Interviewer: The target is a PTS sugar transporter from Enterococcus, possibly a single domain of it: MCSILLVCAGGFSTSMLLQKMQKAADEQGVRVQIEACGTGDVSYFKHYNILLLAPQTAHLEEALKEQYHMPILLIDGLDYGSLAGAAVLKKALEKYSE

The starting antibody Fv, numbered sequentially along each chain: VH: EVQLVESGGGLIQPGGSLRLSCAASGLTISNYKMSWVRQAPGKGLEWVSVILLSGRTIYADSVKGRFTISRDNSKNTLYLQMNSLRAEDTAVYYCARLSRGDDSWGQGTLVTVSS VL: DIQMTQSPSSLSASVGDRVTITCQASQDIEIVLNWYQQKPGKAPKLLIYDASKLQTGVPSRFSGSGSGTDFTFTISSLQPEDIATYYCQQGYTFKSTFGQGTRLEIK

The predicted pose of the binder on its target:
Amino acid sequence: MCSILLVCAGGFSTSMLLQKMQKAADEQGVRVQIEACGTGDVSYFKHYNILLLAPQTAHLEEALKEQYHMPILLIDGLDYGSLAGAAVLKKALEKYSE
Amino acid sequence: EVQLVESGGGLIQPGGSLRLSCAASGLTISNYKMSWVRQAPGKGLEWVSVILLSGRTIYADSVKGRFTISRDNSKNTLYLQMNSLRAEDTAVYYCARLSRGDDSWGQGTLVTVSS
Amino acid sequence: DIQMTQSPSSLSASVGDRVTITCQASQDIEIVLNWYQQKPGKAPKLLIYDASKLQTGVPSRFSGSGSGTDFTFTISSLQPEDIATYYCQQGYTFKSTFGQGTRLEIK
Repeated sequence: MCSILLVCAGGFSTSMLLQKMQKAADEQGVRVQIEACGTGDVSYFKHYNILLLAPQTAHLEEALKEQYHMPILLIDGLDYGSLAGAAVLKKALEKYSE
Repeated sequence: EVQLVESGGGLIQPGGSLRLSCAASGLTISNYKMSWVRQAPGKGLEWVSVILLSGRTIYADSVKGRFTISRDNSKNTLYLQMNSLRAEDTAVYYCARLSRGDDSWGQGTLVTVSS
Repeated sequence: DIQMTQSPSSLSASVGDRVTITCQASQDIEIVLNWYQQKPGKAPKLLIYDASKLQTGVPSRFSGSGSGTDFTFTISSLQPEDIATYYCQQGYTFKSTFGQGTRLEIK
């Protein structure tokens, strides 16, 4: 089971992106745990397998990698803006399998 | 100017049910983890429940199985459904965004569970 | 669950005194400890977060320190408006627990 954390600055699209990612995982029969948080709450999820950065938080990549030592994937701006849950999930799972 | 306004408190008999609401303005509640915290008269603060951005919910042991936190994103409103109420649930209930360095609290709504 | 134990439960002090309140966590919470002030009839107000960081707009006479399990909250020179109950709160887990509170009065 892969645990995926999306770090975002907030905004209505975050919850919908998570829902679409979970739907895609369910349709594929893949077991995942998907959560989102703001930058101040990352420590709650330091045991998660992979961290996704929204475009608005992409600049935090190096600091978060240094502090938490988690694999990090930057979400493509087009995928984020279009709420491409299946595409984001696929890239996250590919990053996890490396 | 974040504003959280709780409502739905009142007097209820033991075993009864009550639904609290927290209307938010100046923030979009689906973007944050949102919490209920209660305070019995003359007592300290007690965390009750949280709903995460994913919709995942977590409860204090004292209310687990009896209380349900939820939200309606279209109304920007947080809820606490309280069932099987007991005298020890008597408290002021606060809606809160508990974020490190950026807290927001409502002014509370009183729930009294008494015969 | 993480239990938070505050000391003392209440205290009286004079204006200008240095006031110290302690909080002990039942397990290691790193620095993820907050201090709140609550005045009668009001919601709690965050003063200190992450053990030592002063919230915006909070007077500098308030301070916090500690890590792990032992934490200290200090008012360097007590003012009349500081009459309140003070709570520590761990934010280390989602089941965010509060200390039992410390009632501060001016004698």

Designer: The structures and binding outcomes here are all computed predictions, and none has been measured.

Interviewer: If VL Y92F were made, would you predict a stronger or weaker binder?

Designer: Weaker. In CDR-L3, Y92 only grazes target Y44 and K46, yet removing its hydroxyl leaves no reliable pose. Such light contacts don't explain the loss.

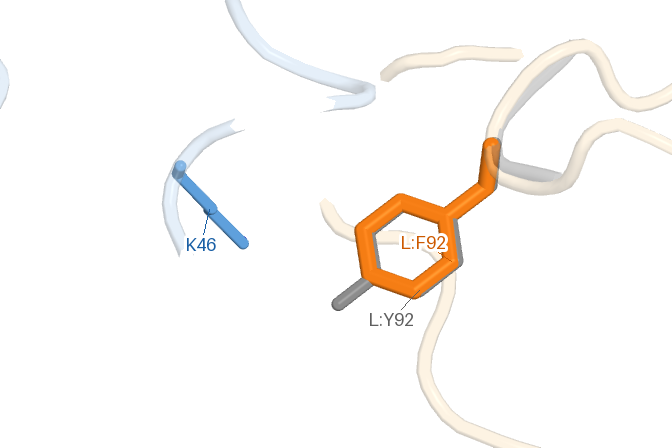
VL Y92F near target K46, overlaid on the earlier pose, with the old side chain gray, the new one orange and target residues blue. Here and below, any dashes link polar atoms that lie close in one sampled model; the text counts only contacts that most of the models share.

Interviewer: What's the likely effect of VH L52N?

Designer: Likely a large loss in binding. L52 in CDR-H2 rests against target E35, and with asparagine the complex cannot be placed confidently. Leucine's nonpolar surface may matter here, even beside a charged residue.

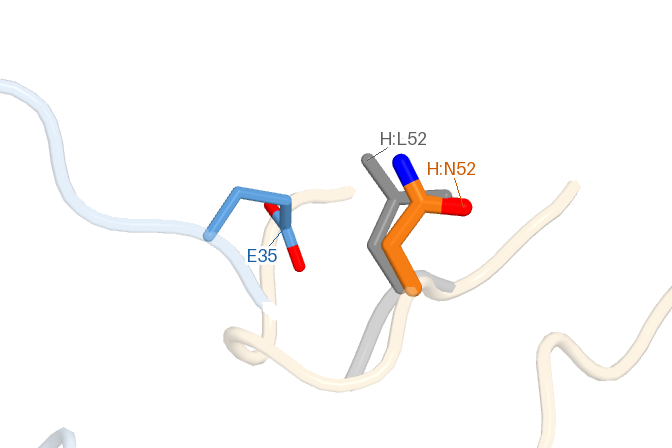
VH L52N near target E35, overlaid on the earlier pose.

Interviewer: Does VH R100K with VL E30D/V32N weaken or strengthen the association?

Designer: It is predicted to strengthen it, and becomes the baseline. K100 in CDR-H3 keeps arginine's hydrogen bond to target S43. In CDR-L1, D30 keeps the salt bridge to target K46, while N32 brushes target S43 and K46, where valine had no steady contact. The polar fit may be better, but no single edit can be credited.

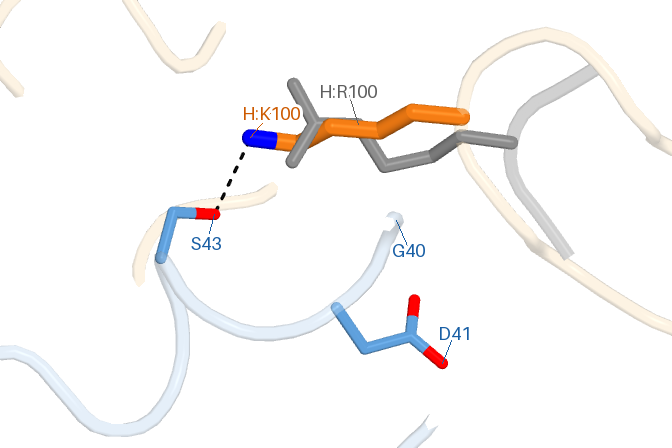
VH R100K with target G40, D41 and S43.

Interviewer: Would VL S96T give a stronger or weaker binder?

Designer: Neither; the prediction is comparable, so the baseline stays. Serine's faint contact with target Y44 disappears, as does VH N31's packing on target G10. Apparently neither contributes much.

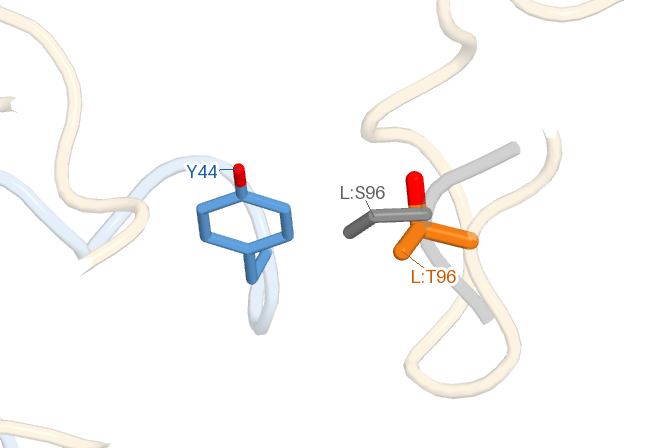
VL S96T near target Y44.

Interviewer: What's the likely effect of VH K33R/K100R with VL N32V?

Designer: Likely a large loss, with no dependable pose. In the baseline, VH K33 packs on target D41 and Y44 and forms a salt bridge with D41. Arginine keeps the charge but may be too bulky. The other edits restore starting residues, so the cause is uncertain.

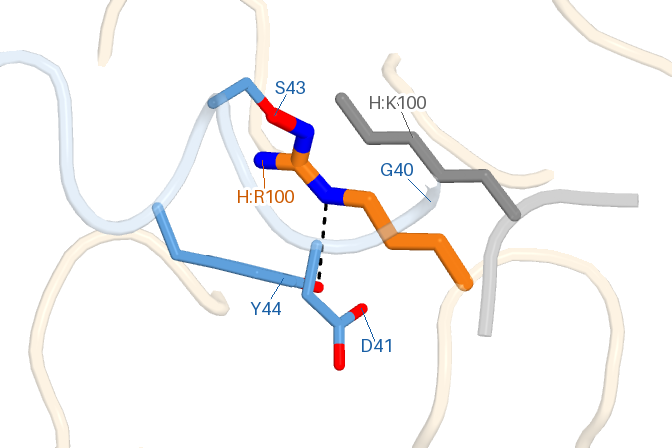
VH K100R with target G40, D41, S43 and Y44.

Interviewer: Does VH S54L with VL G91R/F94I weaken or strengthen the association?

Designer: It weakens it, as modelled. VH S54 hydrogen-bonds to target E35 through both backbone and side chain; leucine trades those bonds for packing on target L18, E35 and A36. VL R91 packs on target Y44, and VL I94 retains phenylalanine's contacts with target Y44 and F45. The lost bonds are a plausible cause.

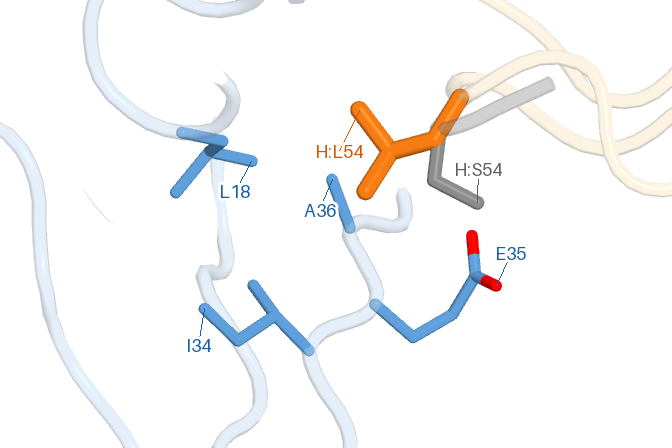
VH S54L with target L18, I34, E35 and A36.

Interviewer: With VH R56T/L98I and VL N32S, would you expect a stronger or weaker binder?

Designer: Weaker is the prediction. VH R56 skims target Q33, E35 and Y48, whereas threonine reaches only E35. VH I98 loses leucine's light touch on target D41 and Y44, and VL S32 no longer reaches target K46. These small losses may add up.

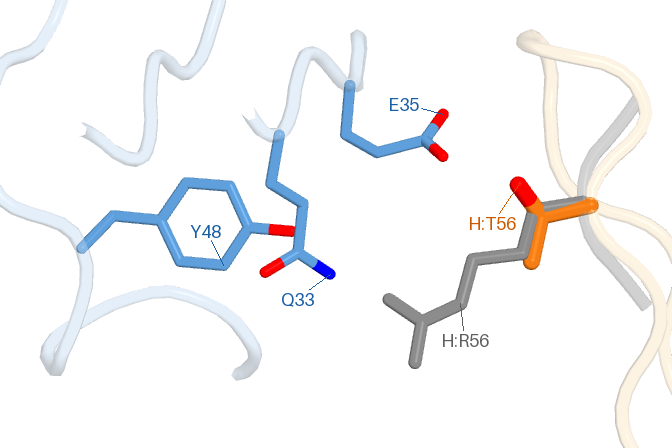
VH R56T with target Q33, E35 and Y48.

Interviewer: What's the likely effect of VH D102F?

Designer: Likely a large loss, and the pose becomes uncertain. D102 has no steady target contact, so contacts can't explain it. The aspartate might help shape CDR-H3.

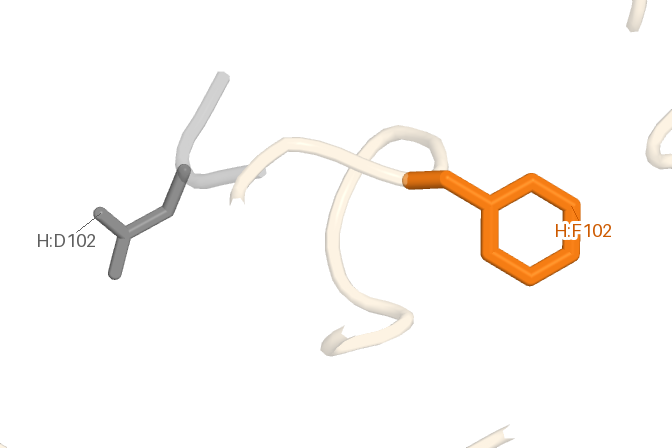
VH D102F overlaid on the earlier pose, with no target residue close enough to draw.

Interviewer: Does VH K33L weaken or strengthen the association?

Designer: It is predicted to strengthen it greatly, making this the baseline. This CDR-H1 position gives up its salt bridge to target D41 but still packs against it, and exchanges target Y44 for F45. Elsewhere, VH N31 shifts from target G10 to G11, VH S54 packs on target L18, and the VH L98 backbone hydrogen-bonds to target Y44. Burying lysine's charge may cost more than its salt bridge repays, while leucine suits the aromatic neighbor.

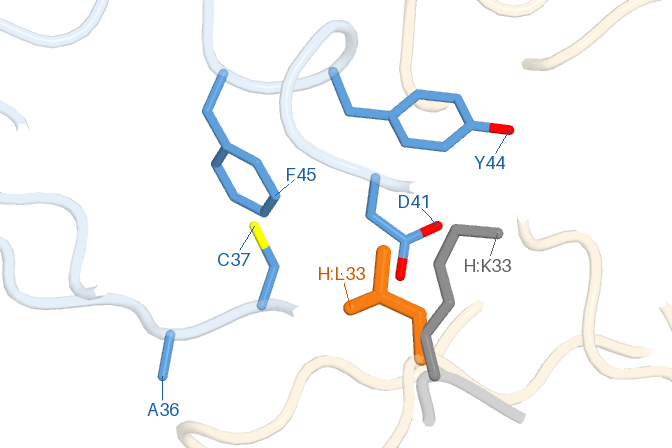
VH K33L with target A36, C37, D41, Y44 and F45.

Interviewer: Would VH L33F/S99R with VL Y92W give a stronger or weaker binder?

Designer: Much weaker, by prediction. VH F33 adds contact with target C37, and VL W92 packs on target K46 as tyrosine does. But VH R99 loses serine's hydrogen bond to target D41 and merely grazes target A9. The VH L98 bond to target Y44 also goes, along with VH K100's packing and backbone bond to target G40. The added bulk may displace CDR-H3.

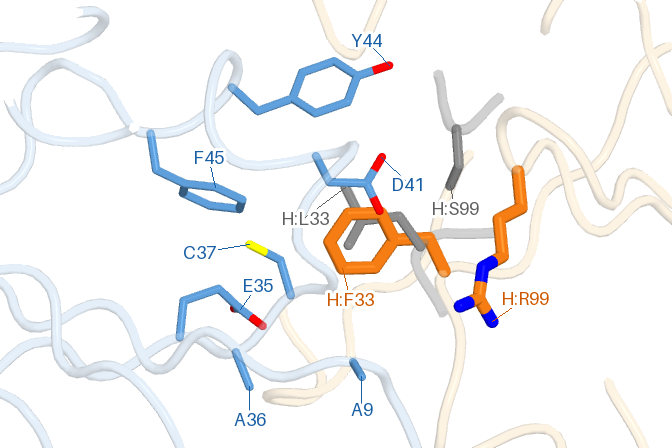
VH L33F/S99R with target A9, E35, A36, C37, D41, Y44 and F45.

Interviewer: What's the likely effect of VH L33K/S99E with VL F94Y?

Designer: Likely a loss, in a different pose. VH K33 has no steady contact, and VH E99 leaves target D41, perhaps repelled, for target G11 and S15. VL Y94 keeps target Y44 and F45, adds packing on C37 and D41, and hydrogen-bonds to A36 and D41. Those gains evidently don't compensate.

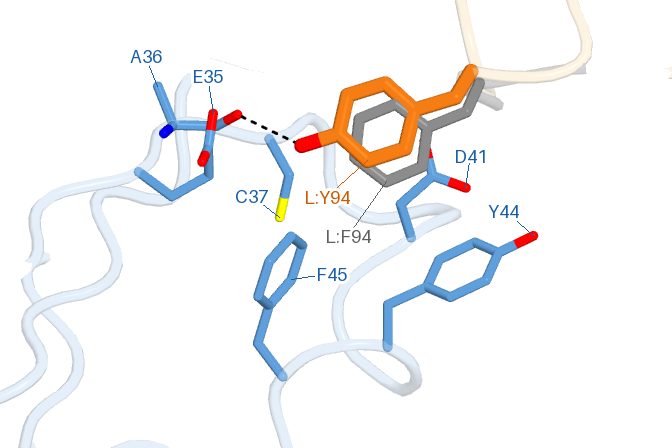
VL F94Y with target E35, A36, C37, D41, Y44 and F45, the old binder overlaid on the new pose.

Interviewer: Does VH L33R/K100G with VL N32V weaken or strengthen the association?

Designer: It is predicted to weaken it sharply, and the pose changes. VH R33 only brushes target A36. VH G100 loses lysine's hydrogen bonds to target G40 and S43, just grazing F12, while VL V32 moves to target G10. Disturbing two central contacts together probably unseats the binder.

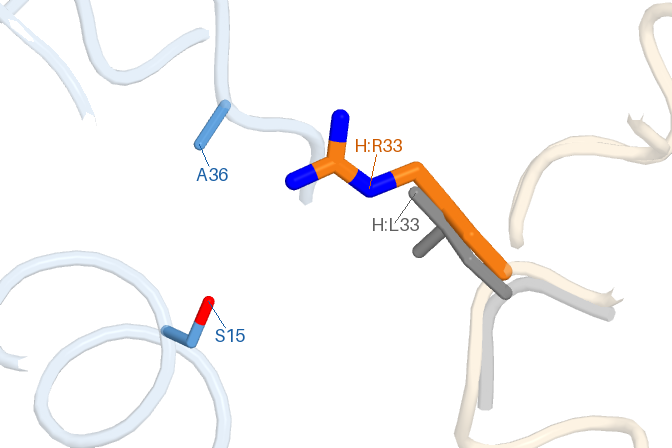
VH L33R with target S15 and A36, the old binder overlaid on the new pose.

Interviewer: If VH N31S/L53I and VL Y92E were made, would you predict a stronger or weaker binder?

Designer: Stronger, so it becomes the baseline. VL E92 turns packing on target K46 into a salt bridge. VH I53 keeps its hold on target E35 and A36 and adds packing on S15, while VH S31 stays against target G11 but drops asparagine's bond to S15. VH L33 reaches target C37, and VH R56 gains packing on target Q33 and a salt bridge to E35, though VH L98 loses its bond to target Y44. The new charge pairs may help, but the edits share the credit.

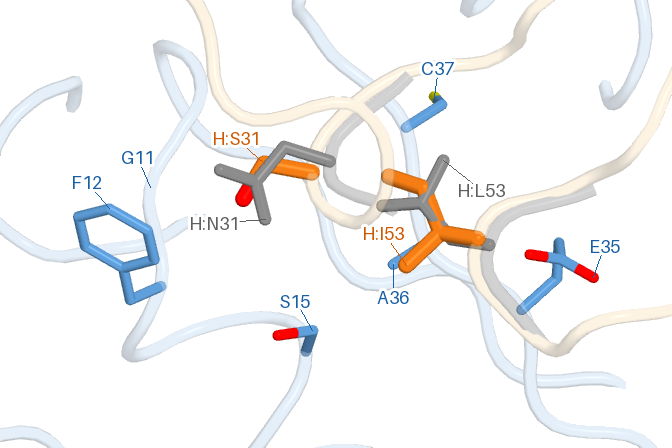
VH N31S/L53I with target G11, F12, S15, E35, A36 and C37.

Interviewer: What's the likely effect of VH S54L alone?

Designer: Likely a loss. Leucine packs on target S15, L18 and I34 but forfeits the hydrogen bonds to E35. Neighboring VH I53 loses its own E35 bond and its S15 packing, although VL E92 gains packing on target K46. This isolated edit suggests that the bonds outweigh extra nonpolar contact.

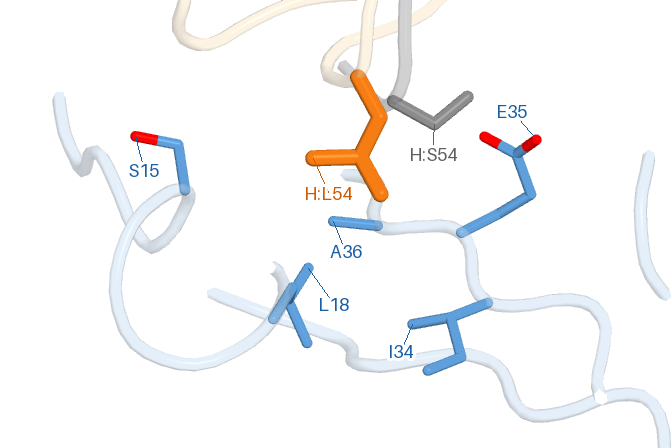
VH S54L with target S15, L18, I34, E35 and A36.

Interviewer: Does VH S54D with VL G91Y/T93S weaken or strengthen the association?

Designer: It is predicted to weaken it greatly, leaving no credible pose. Aspartate could repel target E35. Tyrosine could crowd the spot where the VL G91 backbone bonds to target S43, whereas VL T93 only skims target Y44. Their effects can't be separated.

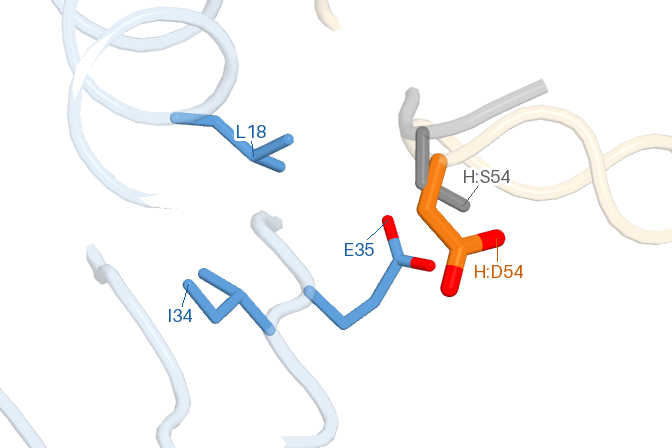
VH S54D with target L18, I34 and E35, overlaid on the earlier pose.

Interviewer: Which design comes out best?

Designer: The one carrying VH N31S/K33L/L53I/R100K and VL E30D/V32N/Y92E. Its modelled interface is confident, and it is predicted to bind far better than the start: VH: EVQLVESGGGLIQPGGSLRLSCAASGLTISSYLMSWVRQAPGKGLEWVSVILISGRTIYADSVKGRFTISRDNSKNTLYLQMNSLRAEDTAVYYCARLSKGDDSWGQGTLVTVSS VL: DIQMTQSPSSLSASVGDRVTITCQASQDIDINLNWYQQKPGKAPKLLIYDASKLQTGVPSRFSGSGSGTDFTFTISSLQPEDIATYYCQQGETFKSTFGQGTRLEIK

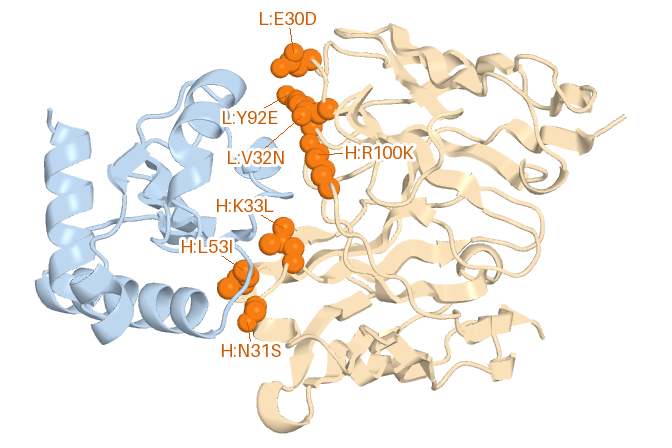
The final complex, target pale blue and binder pale orange, with side chains that differ from the start as orange spheres.

Interviewer: What does this target want from a binder?

Designer: The predictions favor nonpolar packing around target F45, from leucines at VH 33 and 52 and phenylalanine at VL 94, which also covers target Y44. Along the target's E35 strand, they favor the backbone bond of VH I53, a small hydroxyl at VH 54 and arginine at VH 56. VH S99 and K100 supply hydrogen bonds to target D41, G40 and S43. An acid at VL 92 pairs with target K46, and VL D50 bonds to target Q67.

They disfavor positive charge at VH 33, asparagine at VH 52, leucine at VH 54 and phenylalanine at VH 102 or VL 92. On weaker evidence from combined edits, they also argue against bulk at VL 91, charge at VH 99 and an acid at VH 54.